Editing a Nanobody Against an Archaeal ATPase

A lysine projected from a helix of the target, an archaeal ATPase, one turn from an arginine and close to a patch of nonpolar side chains. The starting nanobody was modelled across this surface.

Target sequence, possibly a single domain: MCLWVPEVTVVKRDGSREPFIYEKVVVSCLKAGATLEAARRIATKVLARLIAEDRKEVAAKELTRWILGMLREENEEWYRNWVVFDRAVKRRKTEEELKQREERG

Starting nanobody: QVQLVESGGGLVQSGDSLRLSCTASGRDIYFYSMGWYRQAPGKRRELVADIYKSGTADYADSVKGRFTISRDNTKDTVYLQMNSLKPEDTAVYYCNAFDDSNFTVYWGKGTQVTVSS

Computed backbone of the complex, before any changes:
Amino acid sequence: MCLWVPEVTVVKRDGSREPFIYEKVVVSCLKAGATLEAARRIATKVLARLIAEDRKEVAAKELTRWILGMLREENEEWYRNWVVFDRAVKRRKTEEELKQREERG
Amino acid sequence: QVQLVESGGGLVQSGDSLRLSCTASGRDIYFYSMGWYRQAPGKRRELVADIYKSGTADYADSVKGRFTISRDNTKDTVYLQMNSLKPEDTAVYYCNAFDDSNFTVYWGKGTQVTVSS
Repeated sequence: MCLWVPEVTVVKRDGSREPFIYEKVVVSCLKAGATLEAARRIATKVLARLIAEDRKEVAAKELTRWILGMLREENEEWYRNWVVFDRAVKRRKTEEELKQREERG
Repeated sequence: QVQLVESGGGLVQSGDSLRLSCTASGRDIYFYSMGWYRQAPGKRRELVADIYKSGTADYADSVKGRFTISRDNTKDTVYLQMNSLKPEDTAVYYCNAFDDSNFTVYWGKGTQVTVSS
């Protein structure tokens, strides 16, 4: 029996890749208004699922869907807060990408 | 180390109910998050239901409203009540225990559930 922590890659919509970070999930849940206990519980379940499904990679979209489902089950307000935050971040990123293309073009 | 043994699987008809049990030995399930996963032939093993140490439960969308997970720490047993079974629920069902102190997953051997039309 060995102690191990899986290495999982998060693949974003634009194809960019970053490591899965347990603490990033915790912080994201806290930003949505979750208690620390709930945030850790959700992050632990995400990690447990990645291990259980033997995932080497996970789409960021898929990961977000899992976390949102768990937030909603715990507290609808936390779910709504996340959705508002995520939409705002995506809008800014899209605007930045359009500006970059314009400058390069 | 914890050892997990599932029971209660079988062949049933669409619309029937089954109750799966998962009994742990070696260590108290109080220390673990517990869950049920399933795997149909040719498919990825997928989450069915999780239950926290606190008793709070979480479910896959495909089974919400039909399945109920519960735990009895005094008996070191986790249950999955499966109602309104459908042919697409056919799979081997695995119990698992997750130790968040060392990120270790323990698996049972699985129990077959087959739902005929």

Numbering is sequential along each chain and follows no antibody scheme; residues belong to the nanobody unless marked as the target's. CDR2 met the lysine and arginine, target K45 and R41, while CDR3 covered target L3, T44, L47, A48 and I51. All structures, and all gains or losses in binding, were computed rather than measured. Each trial edited the best design so far, called the incumbent.

Trial 1. Y52->R replaced a CDR2 tyrosine that rested against target R41 and K45. Engineered into the incumbent, the edit loosened predicted binding. No reliable binding geometry emerged, but an arginine would plausibly be repelled by those two positive neighbors.

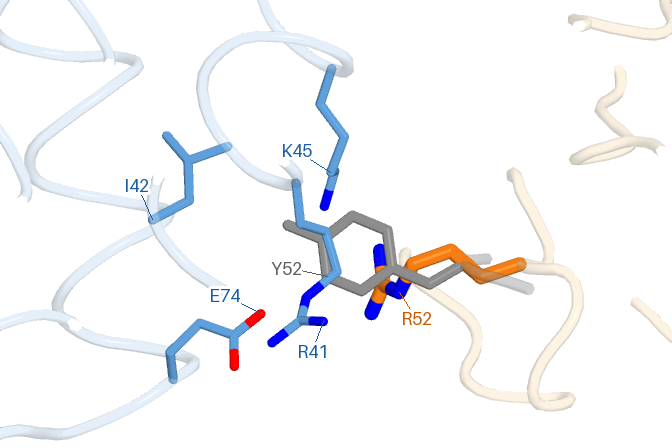
Y52->R is shown near target R41 and K45, with the old side chain gray, the new one orange and target residues blue. These views use one predicted model apiece and draw its polar contacts as dashes; the text goes by what most predictions agree on, which may be fewer bonds.

Trial 2. D50->Y + F103->M changed a CDR2 aspartate that grazed target K45 and a CDR3 ring that lay on target L47. Predicted binding deteriorated relative to the incumbent. The new contacts were uncertain, and either the lost charge or the altered packing could have been responsible.

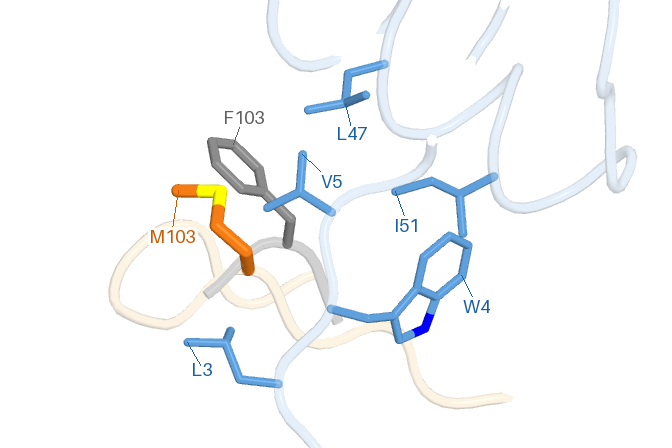
F103->M is overlaid on the earlier design's pose, near target L3, L47 and I51.

Trial 3. F98->I exchanged a CDR3 ring touching target T44 and A48 for a branched side chain. Per the model, this probably did not alter affinity, and the incumbent stayed. Isoleucine reached both residues, suggesting that nonpolar bulk sufficed, although framework R44 lost its packing against target R55.

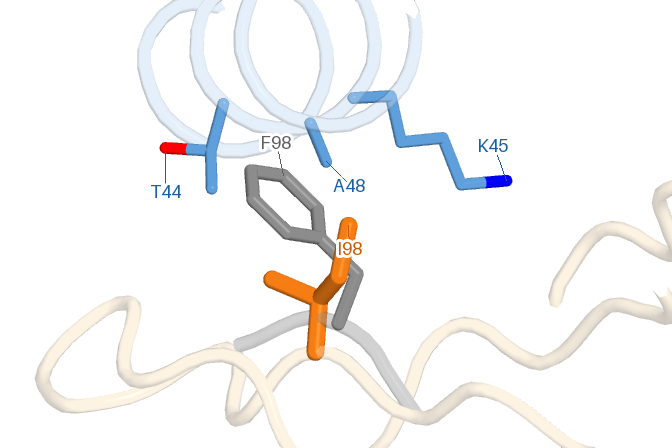
F98->I appears beside target T44 and A48, with the old binder overlaid on the new pose.

Trial 4. Y52->F + F98->Y removed a hydroxyl beside target R41 and K45 and added one beside target T44 and A48. The computed verdict on binding was unfavorable. With no dependable structure and two simultaneous edits, the cost could not be assigned to either hydroxyl.

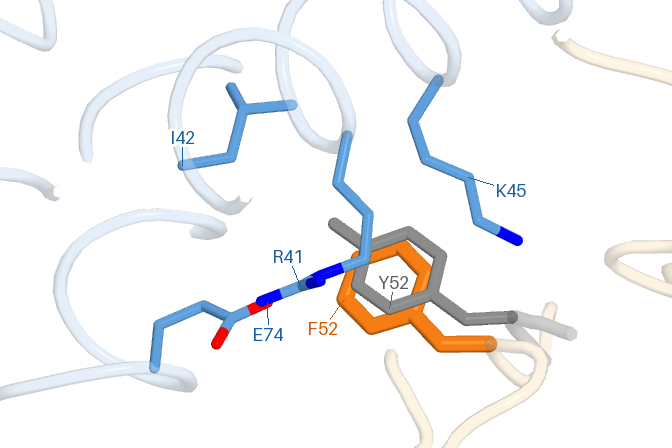
Y52->F is shown with target R41, I42, K45 and E74.

Trial 5. D100->G removed a CDR3 side chain that leaned on target T44. The edit roughly preserved predicted binding and was not kept. Glycine made no lasting contact, so the aspartate had probably contributed little.

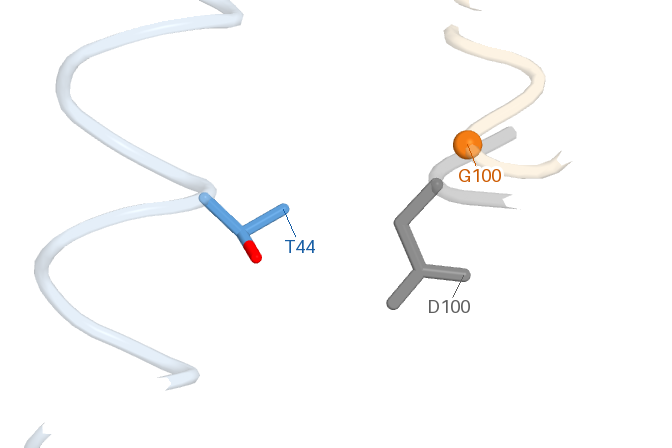
D100->G is shown beside target T44.

Trial 6. N102->S shortened a CDR3 residue that touched target L3. Modelled binding held steady, and the incumbent remained. Serine only brushed target L3, and framework R44 slipped off target E53, suggesting that neither contact was essential.

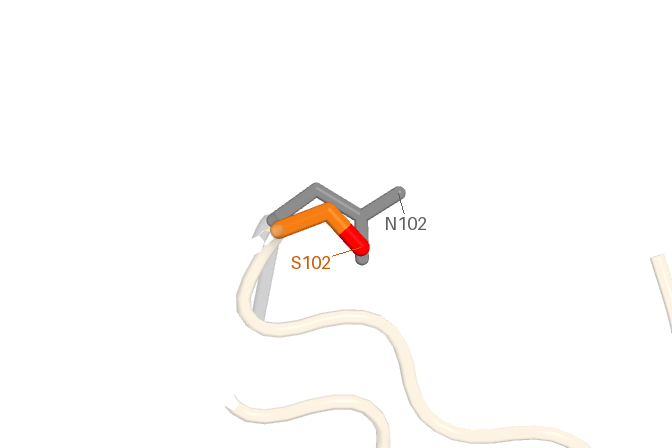
N102->S is shown with the old binder overlaid on the new pose.

Trial 7. S54->D placed a negative charge at a CDR2 position with no stable target contact. Per the model, the edit boosted affinity greatly, and the variant became the incumbent. D54 formed a salt bridge with target R41, which apparently outweighed repulsion from nearby target E37. The surrounding loop also engaged: Y52 reached target T44, while T56 packed against target R41 and made a backbone hydrogen bond to target K45. Framework R44 lost contact with target E53.

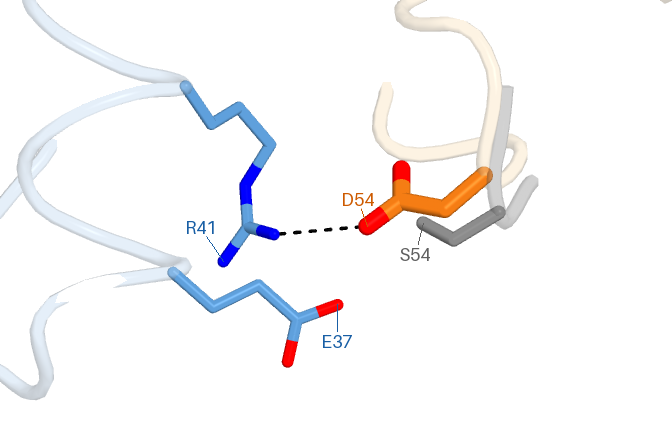
S54->D is shown with target E37 and R41.

Trial 8. N96->H enlarged a CDR3 residue that only skimmed target A52. The predicted effect on binding was strongly unfavorable. The variant could not be placed with confidence, and so faint an original contact did not explain the loss.

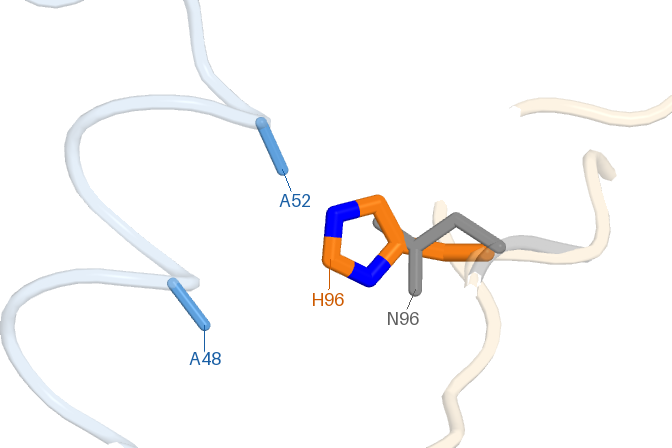
N96->H is overlaid on the earlier pose, near target A48 and A52.

Trial 9. D50->E lengthened an aspartate that now packed against target K45 and formed a salt bridge with it. Built into the incumbent, the edit sharply loosened predicted binding. No trustworthy contacts emerged. Since the charge was unchanged, the likely problem was fitting a longer side chain against the lysine.

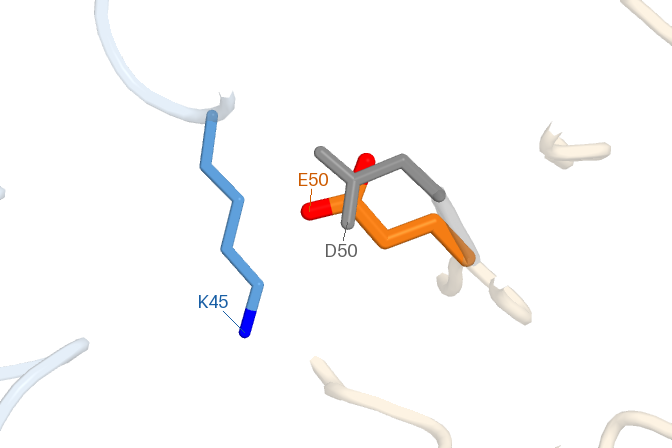
D50->E is shown beside target K45.

Trial 10. D100->L made the residue resting on target T44 hydrophobic. Computed binding fell far below the incumbent's, and the geometry was unresolved. Glycine had been tolerated in the starting design, so leucine's fit in this loop was a likelier cause than the missing charge.

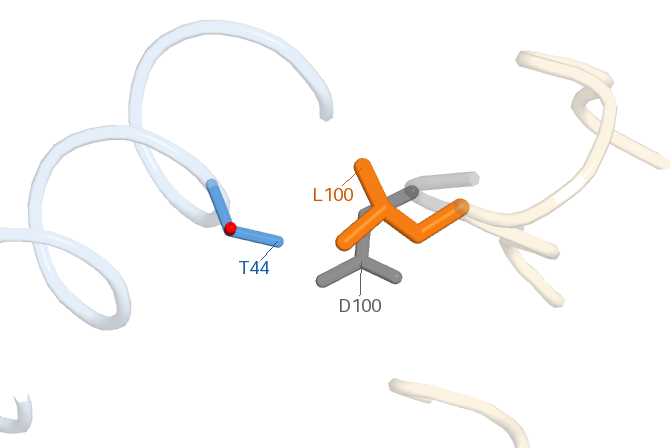
D100->L is overlaid on the earlier pose, beside target T44.

Trial 11. Y52->Q + D58->T replaced the ring lying on target R41 and T44, along with a CDR2 aspartate that paired with target K45 and touched target M70. According to the model, affinity probably dropped steeply. No convincing complex resulted; the loss of ring packing, the salt bridge or both may have undermined CDR2.

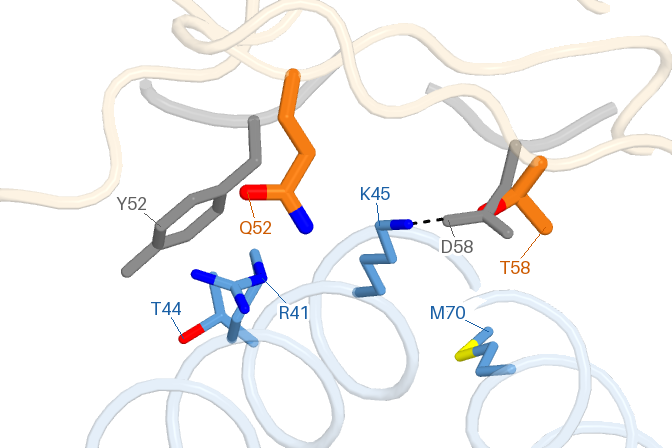
Y52->Q + D58->T is shown with target R41, T44, K45 and M70.

Trial 12. K53->S + A57->T altered two CDR2 residues, the first without a steady partner and the second just reaching target K45. The computed binding verdict was strongly unfavorable. The new arrangement was uncertain, and the old contacts offered no explanation.

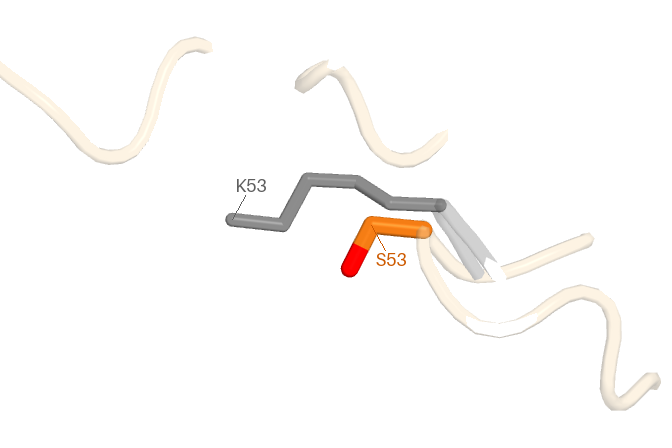
K53->S is overlaid on the earlier pose.

Trial 13. Y52->S + F103->I removed two rings, one against target R41 and T44, the other against target V5 and L47. Together the edits greatly weakened predicted binding. The nanobody found no reliable placement. Serine may have been too small to replace the tyrosine, though this trial isolated neither edit.

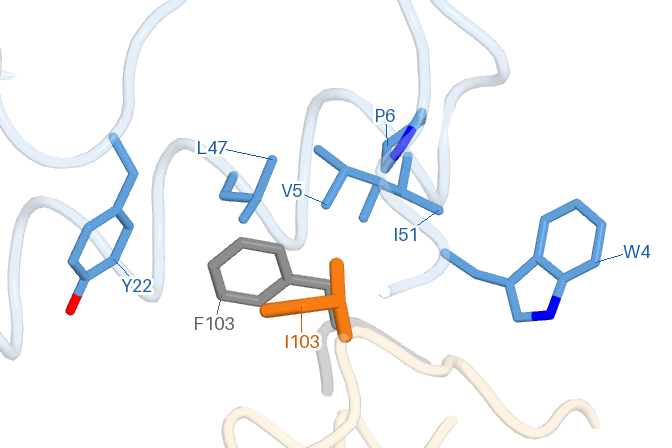
F103->I is overlaid on the earlier pose, near target V5, L47 and I51.

Trial 14. D100->L + F103->I changed the CDR3 aspartate on target T44 and the ring on target V5 and L47. Predicted binding improved, and both edits joined S54->D in a new incumbent. L100 met target Y22, and I103 nestled against target L3, L47 and I51. Packing was lost between D58 and target K45, and between F98 and target I51. Since D100->L alone had fared badly in the same background, its effect depended on position 103. Perhaps the smaller isoleucine let the loop seat both side chains on nonpolar surface.

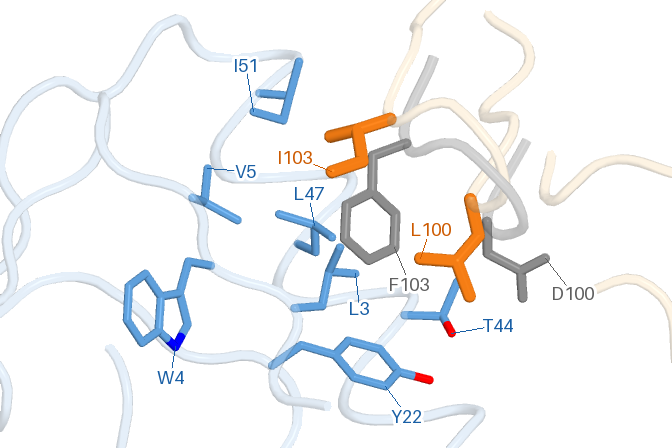
D100->L + F103->I is shown with target L3, Y22, T44, L47 and I51.

Trial 15. Y52->E + D58->I replaced the tyrosine spanning target R41, T44 and K45 and the aspartate contacting target K45 and M70. Per the model, the pair probably lowered affinity severely. The contacts could not be established, but a new acid at position 52 apparently did not compensate for losing both a ring and a salt bridge.

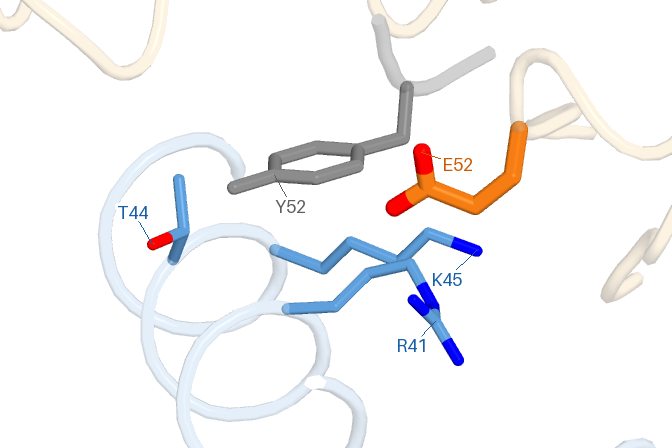
Y52->E is shown with target R41, T44 and K45.

Trial 16. D58->S removed the charge that paired with target K45 and shortened the side chain touching target M70. The predicted effect on binding was neutral, so the incumbent stood. Serine hydrogen-bonded to target K45, framework R45 bonded to the backbone of target A52, and F98 regained target I51. These gains may have offset the lost salt bridge and Y52's departure from target K45.

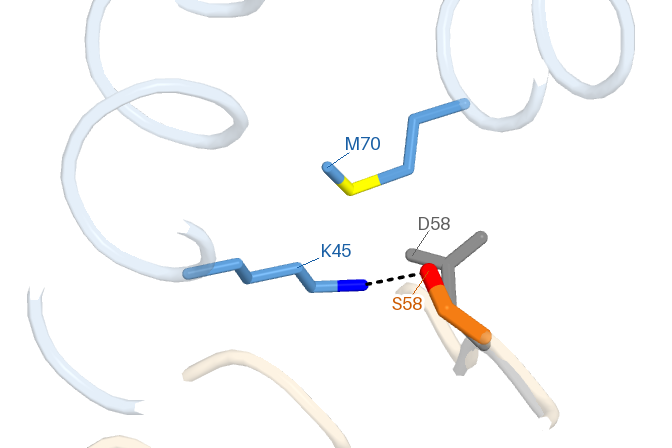
D58->S is shown with target K45 and M70.

Trial 17. Y32->N replaced a CDR1 tyrosine that had no persistent target contact. Introduced into the incumbent, the edit loosened predicted binding. N32 and L100 both reached target T44, while target I51 gained F98 but lost I103. The tyrosine may therefore have helped position CDR3 indirectly.

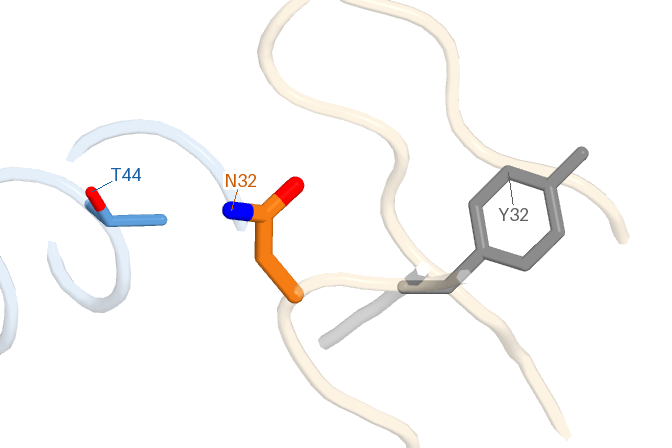
Y32->N is shown beside target T44.

The best design came from trial 14 and carried S54->D + D100->L + F103->I. Its predicted binding was far better than the starting nanobody's, with moderate confidence in the modelled interface.

Final nanobody: QVQLVESGGGLVQSGDSLRLSCTASGRDIYFYSMGWYRQAPGKRRELVADIYKDGTADYADSVKGRFTISRDNTKDTVYLQMNSLKPEDTAVYYCNAFDLSNITVYWGKGTQVTVSS

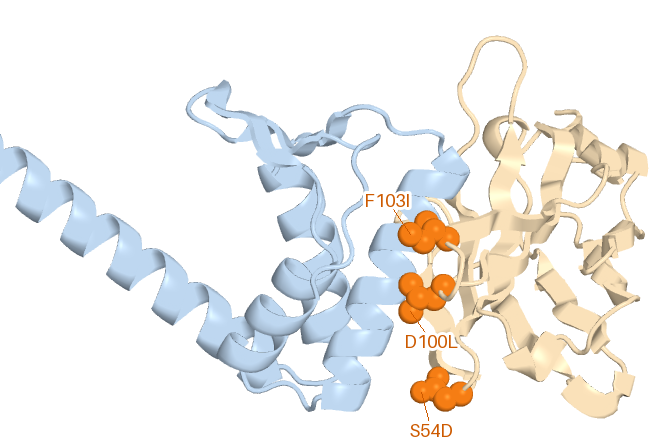
The final complex shows the target in pale blue and the binder in pale orange, with side chains that differ from the start as orange spheres.

Against target R41 and K45, the predictions favored short acids flanking a tyrosine: D54 for the arginine, D50 for the lysine and Y52 across both. Position 58 accepted aspartate or serine, each a polar partner for target K45. In CDR3 they favored nonpolar side chains, with L100 and I103 installed together against target Y22, L3, L47 and I51, and phenylalanine at position 98, where isoleucine also served in the starting design. Y37, V105 and W107 surrounded target A52, and D61 and K64 formed salt bridges with target R65 and E73, although none of these was varied.

The predictions argued against lengthening D50, installing L100 alone, and placing histidine at position 96 or asparagine at position 32. They also disfavored K53->S + A57->T and every variant that replaced Y52, although only arginine was tried there on its own.